Fitting an antibody Fv to a Paenibacillus YopX domain protein

This site asks a binder to bury greasy side chains without stranding the charged groups and exposed backbone that lie among them. The target is a YopX protein domain-containing protein from Paenibacillus, and the binder is an antibody Fv. Every structure and every effect on binding here is a computational judgement of a modelled interface, not a measurement.

Target sequence: MSVSHDSRKGDKIYVIEGFIAKPYFDEEDNFDIMASTRLDVGDSVEYIDWYDKYVGDNLYKNIQYKHHITGEILGAVETYFVTEEVWNGLLDYFKNSDA

Starting design: VH: QVQLVQSGAEVKKPGSSVKVSCKASGGTLSDYVISWVRQAPGQGLEWMGWIIPISGNTNYAQKFQGRVIITADESSNTAYMELNSLKSEDTAVYYCAKEGVRDAYTLDPTPYGAFDIWGQGTMVTVSS VL: DIVLTQTPLSLPVSLGDQASISCRSSQSPLSPLGSPLLHWYLQKPGQSPKLLIYKVSNRASGVPDRFSGSGSGTDFTLKISRVEAEDLGVYFCSQLGAGSTFTFGAGTKLELK

In silico complex, binder last:
Amino acid sequence: MSVSHDSRKGDKIYVIEGFIAKPYFDEEDNFDIMASTRLDVGDSVEYIDWYDKYVGDNLYKNIQYKHHITGEILGAVETYFVTEEVWNGLLDYFKNSDA
Amino acid sequence: QVQLVQSGAEVKKPGSSVKVSCKASGGTLSDYVISWVRQAPGQGLEWMGWIIPISGNTNYAQKFQGRVIITADESSNTAYMELNSLKSEDTAVYYCAKEGVRDAYTLDPTPYGAFDIWGQGTMVTVSS
Amino acid sequence: DIVLTQTPLSLPVSLGDQASISCRSSQSPLSPLGSPLLHWYLQKPGQSPKLLIYKVSNRASGVPDRFSGSGSGTDFTLKISRVEAEDLGVYFCSQLGAGSTFTFGAGTKLELK
């Protein structure tokens, strides 16, 4: 299931699609531009909340999360993450597969 | 359309350093991740490291850790690679390349982890 | 570190032949919901490398549909359905792997018989 549906604040969630981290922005103005880190498949972060984000006229469901090393509060589209349960299920699948 | 233009060829003595520049045009360097990749004559490609120019974060291949310094200057829209303590085996063409950047906030198909634009290359010759 | 093993290192062909190039990774991918970050480049003589295929099977902009990529686990393949003169050169696979590091295969030279 989706991270926004199944996660609670403090849950560990996992990156399934790599991306360059960007700040969480809840306000139109006064944001600091910070490409502070690279997140890749298998990295974990701390879930905080979900939110709707407009980019142009389009609406995307984003996750507010905390970087486990830097403590930075960041935002990214929810489809880049999976829950810990889904992640562990994927690890079990690969461990039991010789393909 | 984005282009990466590198500085000209260099001839260096063993033990010296070289600093190659990579200027972005048709785009903003701070929107990219820039890698440096080298190719010795008649050999394959060897990744050296990347930089995220907006933050200055870098990551270096273990082979070059301690000898390579990758930097970026937003005001000149230019990335740099400096290789120290040069040896004859460092003779190579040095390329800069940008990755496709995946927007954090949207569902955007991009060639993340792939070098979609390459500079023209800079020949560095190390000879005594 | 990830090792990418390409075979063959040299592939002589006639124009119009089908060509197939293999890339084997030493590291199993952990991205079953997304494609592994395995890519293919073509370097023509005297030129910089050019992106051909990204994330196993996606053609880069402007790449003809005679090029296709496939693979799973640790074994990946680039196929050219009908080789043209402009396809000659050296093909490299690459992977973005653990620790956010890149590796290239040694290359496969596609050349006329």
């Amino acid at each position: 299931m989706s991270v926004s549906h199944d996660s609670r604040k403090g849950d560990k969630i996992y990156v399934i699609e790599g991306f360059i981290a960007k700040p969480y922005f809840d306000e139109e103005d006064n944001f600091d531009i910070m490409a502070s880190t690279r997140l890749d498949v298998g990295d974990s972060v701390e879930y905080i909340d979900w939110y709707d984000k407009y980019v142009g006229d389009n609406l995307y469901k984003n996750i507010q999360y905390k970087h486990h090393i830097t403590g930075e509060i960041l935002g990214a589209v929810e489809t880049y993450f999976v829950t810990e349960e889904v992640w562990n299920g994927l690890l079990d699948y690969f461990k039991n597969s010789d393909a | 359309q984005v282009q990466l233009v590198q500085s000209g060829a260099e001839v260096k003595k063993p033990g010296s350093s070289v600093k190659v520049s990579c200027k972005a045009s048709g785009g903003t360097l701070s929107d990219y991740v820039i890698s440096w990749v080298r190719q010795a004559p008649g050999q394959g490609l060897e990744w050296m490291g990347w930089i995220i120019p907006i933050s200055g974060n870098t990551n270096y291949a273990q082979k070059f850790q301690g000898r390579v310094i990758i930097t970026a200057d937003e005001s000149s829209n230019t990335a740099y690679m400096e290789l120290n303590s040069l040896k004859s085996e460092d003779t190579a063409v040095y390329y800069c390349a940008k990755e496709g950047v995946r927007d954090a906030y949207t569902l955007d198909p991009t060639p993340y982890g792939a070098f979609d634009i390459w500079g023209q290359g800079t020949m560095v010759t190390v000879s005594s | 570190d990830i090792v990418l093993t390409q075979t063959p290192l040299s592939l002589p062909v006639s124009l119009g032949d089908q060509a197939s190039i293999s890339c084997r990774s030493s590291q199993s991918p952990l991205s079953p919901l997304g494609s592994p970050l395995l890519h293919w480049y073509l370097q023509k003589p005297g030129q910089s490398p050019k992106l051909l295929i990204y994330k196993v099977s996606n053609r880069a902009s402007g790449v003809p549909d005679r090029f296709s990529g496939s693979g799973s686990g640790t074994d990946f393949t680039l196929k050219i359905s009908r080789v043209e003169a402009e396809d000659l050169g050296v093909y490299f696979c690459s992977q973005l792997g653990a620790g956010s590091t890149f590796t290239f295969g040694a290359g496969t030279k596609l050349e006329l018989k």

Numbering runs sequentially along each chain, not by an antibody scheme. Binder residues carry VH or VL, and unprefixed residues are the target's. Each step edits the template, the best design so far.

The first step puts phenylalanine in place of both VH Ile52 and VH Tyr112, and predicted binding is looser than the template's. The isoleucine, in CDR-H2, lies against Thr37 and Arg38, while the tyrosine, in CDR-H3, rests on Gly18 and hydrogen-bonds to Arg38 and Asp40. The variant has no reliable pose, and added bulk cannot be separated from the missing hydroxyl as the cause.

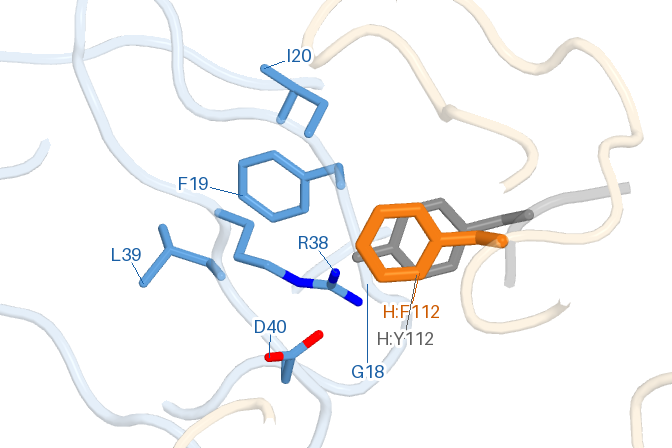
Phenylalanine in place of VH Tyr112 near Gly18, Arg38 and Asp40, with the old side chain gray, the new one orange and the target blue. Throughout, dashed lines are the polar contacts of just the one model drawn; some don't hold up in repeat predictions, and the text doesn't count them.

With arginine in place of VH Tyr112, binding is predicted to underperform the template. No dependable pose emerges to replace the tyrosine's contacts. Asp40 might seem a natural partner, but Arg38 is also close, and repulsion from it is a plausible cost.

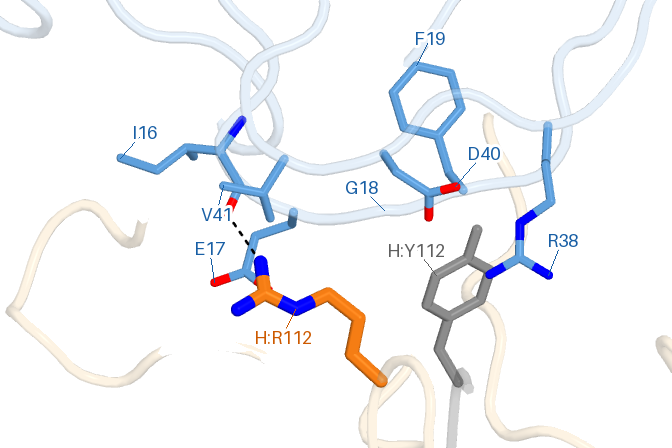
Arginine in place of VH Tyr112, with Glu17, Arg38 and Asp40.

Aspartate in place of VH Val33 makes a far weaker binder in the prediction. This CDR-H1 valine packs against Ile20, and the variant finds no convincing placement. I infer that a carboxylate pays heavily for giving up water beside a hydrocarbon side chain.

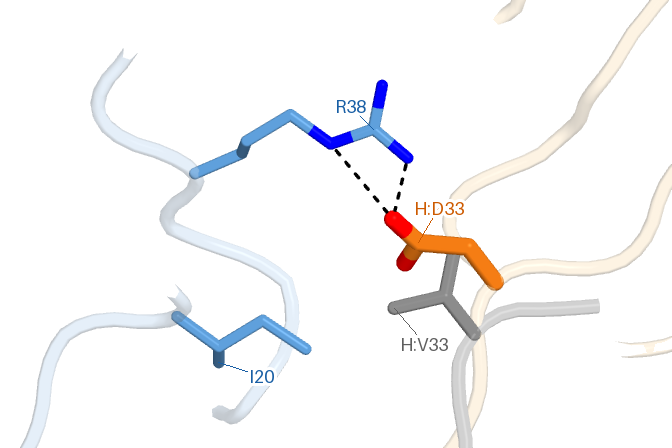
Aspartate in place of VH Val33, with Ile20 and Arg38.

Carrying valine in place of VL Leu30, the Fv forms a predicted interaction that matches the template's. The CDR-L1 leucine only grazes Val41, Trp87 and Leu91, and valine still brushes the first two. The salt bridge from VL Lys55 to Glu17 disappears without evident cost.

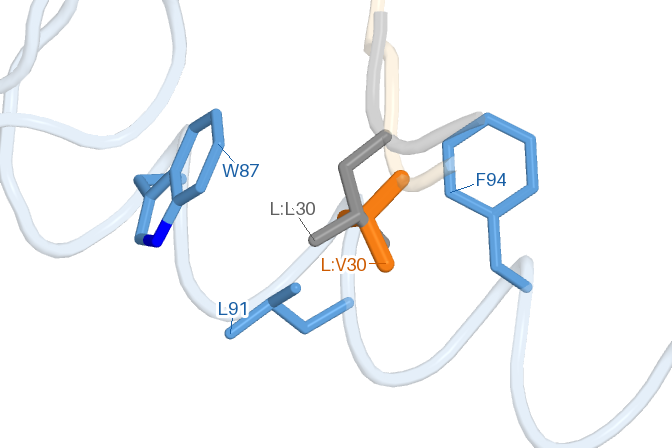
Valine in place of VL Leu30, with Trp87, Leu91 and Phe94.

Aspartate in place of VH Tyr112 leaves predicted binding on par with the template. The tyrosine's packing and hydrogen bonds go, and the new carboxylate sits near the like charge of Glu17. Meanwhile VH Tyr105 gains packing on Asn62 and Ala76 and a hydrogen bond to the Gly75 backbone, which may compensate. The ring at VH 112 is apparently dispensable here.

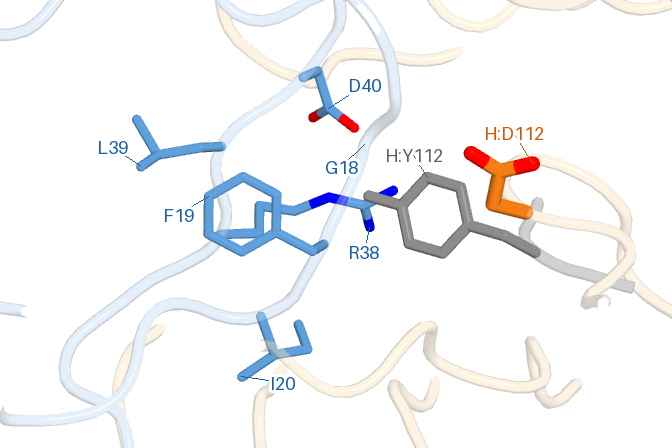
Aspartate in place of VH Tyr112, with Gly18, Arg38 and Asp40.

With glycine in place of VH Tyr105 and aspartate in place of VH Thr106, modelled binding falls short of the template. This CDR-H3 tyrosine packs among Lys22, Phe25, Lys53 and Gly75 and bonds to the Pro23 backbone, and the threonine touches Val55 and Tyr60. The pose becomes uncertain. Either removing the ring or charging a nonpolar contact could be responsible.

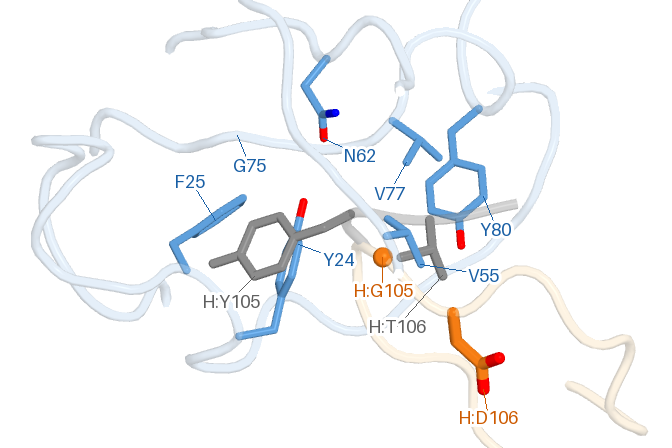
Glycine and aspartate in place of VH Tyr105 and VH Thr106, with Phe25, Val55, Asn62 and Tyr80.

The variant with isoleucine in place of VH Arg102 is predicted to bind no differently from the template. The CDR-H3 arginine pairs with Glu17 and leans on Tyr80, whereas isoleucine packs on Phe19. Nearby backbone hydrogen bonds to Tyr80 are lost, while VH Tyr105 and VH Tyr112 gain packing. Nonpolar contact seems to offset the polar losses.

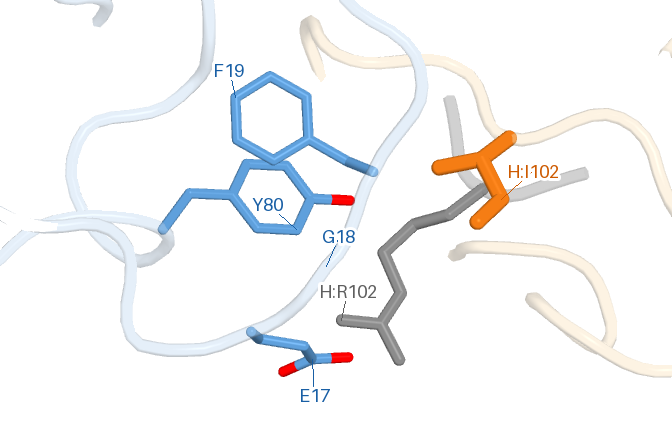
Isoleucine in place of VH Arg102, with Glu17, Phe19 and Tyr80.

Carrying methionine in place of VL Leu96, the Fv has a stronger predicted interaction than the template. The CDR-L3 leucine scarcely reaches Arg38 and Asp40, but methionine packs against Asp40, presumably helped by its longer, unbranched chain. CDR-H3 adds contacts with Ala21 and Val55, although VH Asn57 loses its hydrogen bond to the Ser36 backbone. This variant becomes the template.

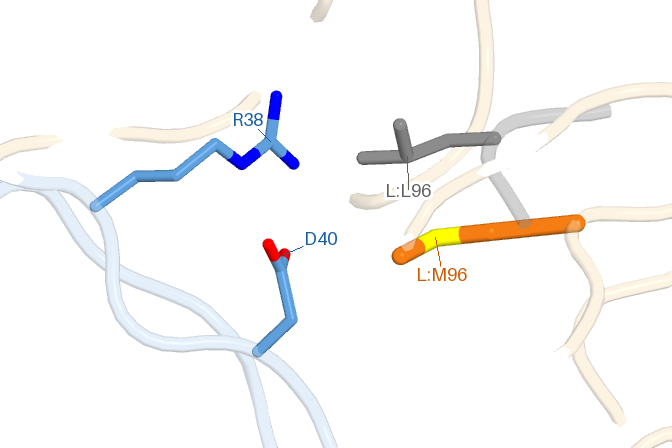
Methionine in place of VL Leu96, with Arg38 and Asp40.

With asparagine in place of VH Asp31 and arginine in place of VH Tyr32, predicted binding is tighter than the template's. Both CDR-H1 positions skim Ile20 before and after, and the asparagine also approaches the target's Lys22 and Asp32. The VH Asn57 hydrogen bond returns, VH Tyr112 packs on Asp40, and the Ala21 contact goes. A more positive loop may suit nearby acidic groups, but neither edit can be credited alone. Both are carried forward.

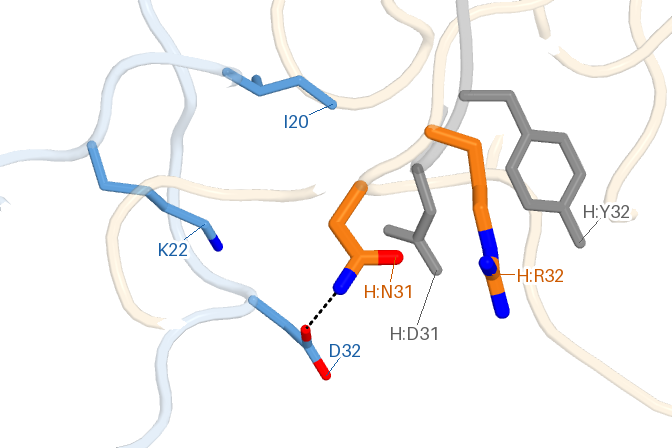
Asparagine and arginine in place of VH Asp31 and VH Tyr32, with the target's Ile20, Lys22 and Asp32.

Phenylalanine in place of VH Val101 is predicted to underperform the template. The CDR-H3 valine sits on Phe19 and Ile20, and the ring keeps both while reaching Gly18 and Arg38. However, VH Val33 loses its hold on Ile20. I read this as crowding, with the larger residue gaining contact at a neighbour's expense.

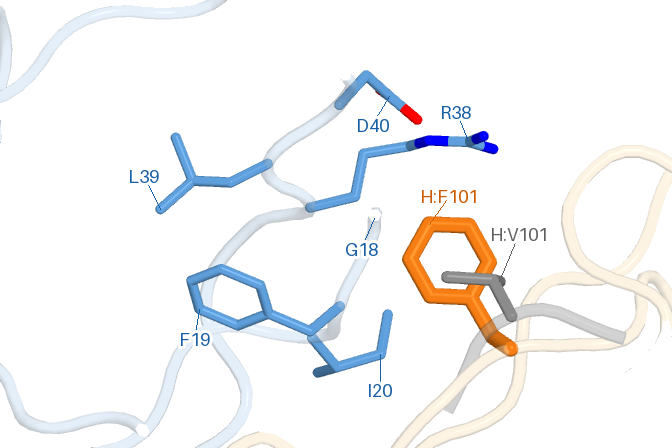
Phenylalanine in place of VH Val101, with Gly18, Phe19, Ile20 and Arg38.

Leucine in place of VH Ala104, together with alanine in place of VH Tyr112, gives a far weaker predicted binder. The original alanine, in CDR-H3, nestles among Phe19, Lys22 and Ala76 and makes backbone hydrogen bonds with Ile20 and Val77. The tyrosine by now packs on Glu17, Gly18, Asp40 and Val41, bonding to the latter two. No trustworthy pose remains. Since aspartate is tolerated at VH 112 in an earlier template, I suspect the leucine's bulk, but the pair cannot establish that.

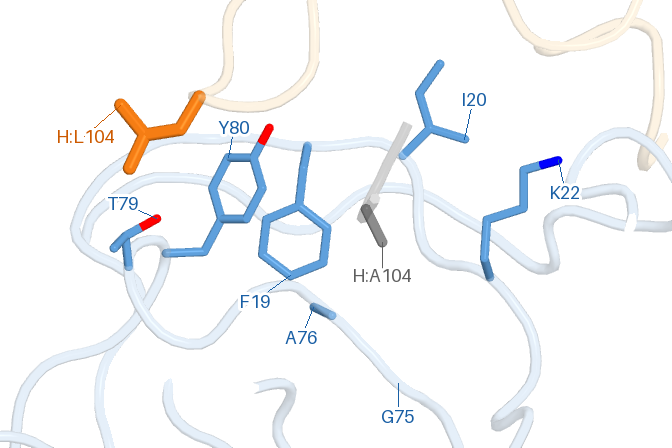
Leucine in place of VH Ala104, laid onto the template's pose, with Phe19, Ile20, Lys22 and Ala76.

Carrying asparagine in place of VH Tyr105, the Fv forms a weaker computed interaction than the template. The tyrosine here packs against Lys22, Lys53, Asn62, Gly75 and Ala76, and hydrogen-bonds to Tyr51 and the backbone of Pro23 and Gly75. Asparagine keeps only Lys53, and VL Pro32 slips off Ile16 and Val41. A short amide apparently cannot span this cavity, which also fits the earlier glycine-containing variant.

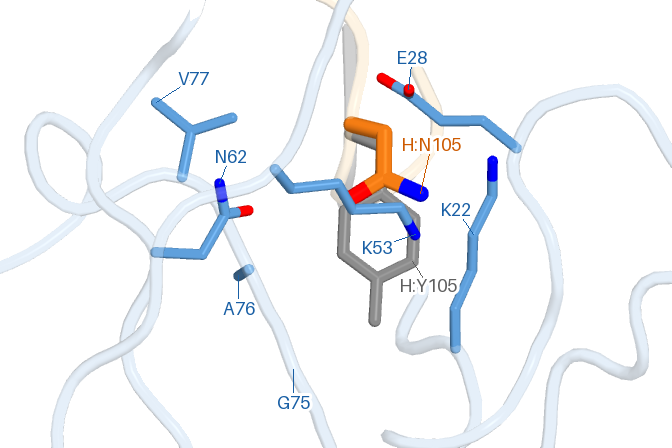
Asparagine in place of VH Tyr105, with Lys22, Lys53, Asn62 and Gly75.

With leucine in place of VH Ile54 and aspartate in place of VH Leu107, predicted binding is level with the template. The CDR-H2 contact shifts from the target's Asp32, Ile33 and Ala35 to Met34. In CDR-H3, aspartate gives up Val55 and Tyr60, keeps Val77 and hydrogen-bonds to Thr79. VH Arg102 exchanges its backbone bond with Ile20 for a bond to Gly18. These trades may simply cancel.

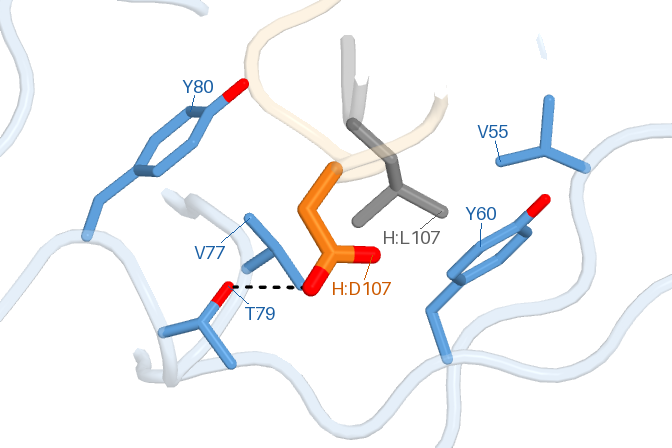
Aspartate in place of VH Leu107, with Val55, Tyr60, Val77 and Thr79.

With tyrosine in place of VH Ala104, modelled binding falls far below the template's, and no credible pose is found. The alanine's methyl fits against Phe19, Lys22 and Ala76, where a ring probably cannot go without breaking the backbone bonds to Ile20 and Val77. This single edit supports the suspicion about leucine at the same position.

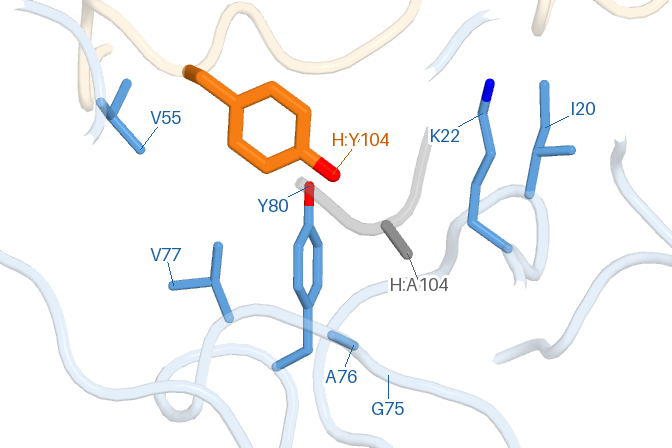
Tyrosine in place of VH Ala104, laid onto the template's pose, with Ile20, Lys22, Ala76 and Val77.

Asparagine in place of VL Pro36 makes a stronger predicted binder than the template. Neither residue holds a steady contact with the target, so the effect looks indirect. Elsewhere in CDR-L1, VL Pro32 trades Ile16 and Val41 for Leu91, and VL Leu33 gains Trp87, while VH Ile54 leaves Ile33. Removing proline's constraint may let the loop settle against the target's helix. This variant becomes the template.

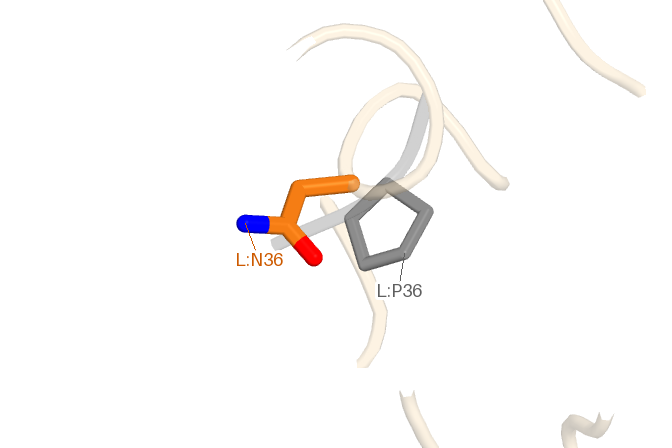
Asparagine in place of VL Pro36, with no target residue near enough to be drawn.

Carrying valine in place of VH Ile54, the Fv matches the template in predicted binding. The isoleucine has no persistent contact at this stage, and valine's new touch on Ala35 seems too peripheral to matter. The template stays.

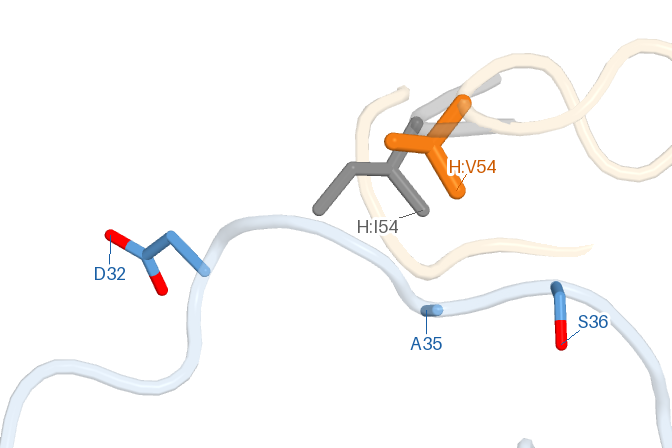
Valine in place of VH Ile54, with the target's Asp32, Ala35 and Ser36.

The best design therefore combines VL Met96, VH Asn31, VH Arg32 and VL Asn36. Its predicted binding is far better than the starting design's, with moderate confidence in the modelled interface.

Final design: VH: QVQLVQSGAEVKKPGSSVKVSCKASGGTLSNRVISWVRQAPGQGLEWMGWIIPISGNTNYAQKFQGRVIITADESSNTAYMELNSLKSEDTAVYYCAKEGVRDAYTLDPTPYGAFDIWGQGTMVTVSS VL: DIVLTQTPLSLPVSLGDQASISCRSSQSPLSPLGSNLLHWYLQKPGQSPKLLIYKVSNRASGVPDRFSGSGSGTDFTLKISRVEAEDLGVYFCSQMGAGSTFTFGAGTKLELK

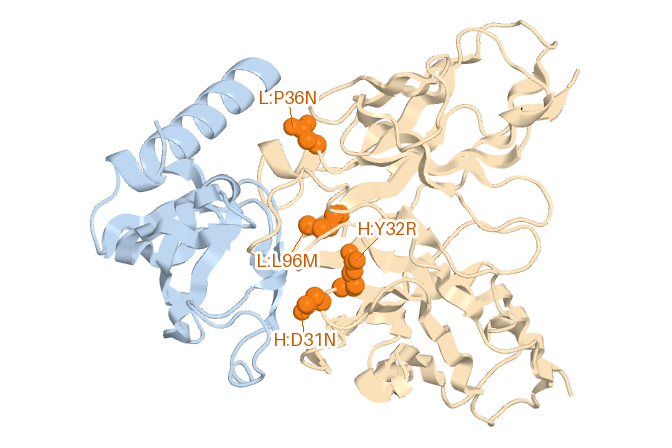
The whole final complex, with the target pale blue, the binder pale orange and the side chains that differ from the start as orange spheres.

The predictions favor a CDR-H3 that lays its backbone against Ile20 and Val77, with a small residue at VH 104 and a large hydrogen-bonding aromatic at VH 105 between Lys22 and Lys53. Ile20 is best met by compact nonpolar side chains, the valines at VH 33 and VH 101. Around Arg38 and Asp40, the model keeps the salt bridge from VH Glu99, packing from VH Trp50 and VH Ile52, and hydrogen bonds from VH Tyr112 and VL Ser100, and it prefers methionine to leucine at VL 96. VL Pro32 and VL Leu33 cover Trp87, Leu91 and Phe94.

The gains come at the margins, including a neutral and basic pair at VH 31 and 32 and asparagine at VL 36, while VH 54, VH 102, VH 107 and VL 30 show some latitude. The predictions argue against bulk at VH 104 or VH 101, a small residue at VH 105, an acid at VH 33 and arginine at VH 112.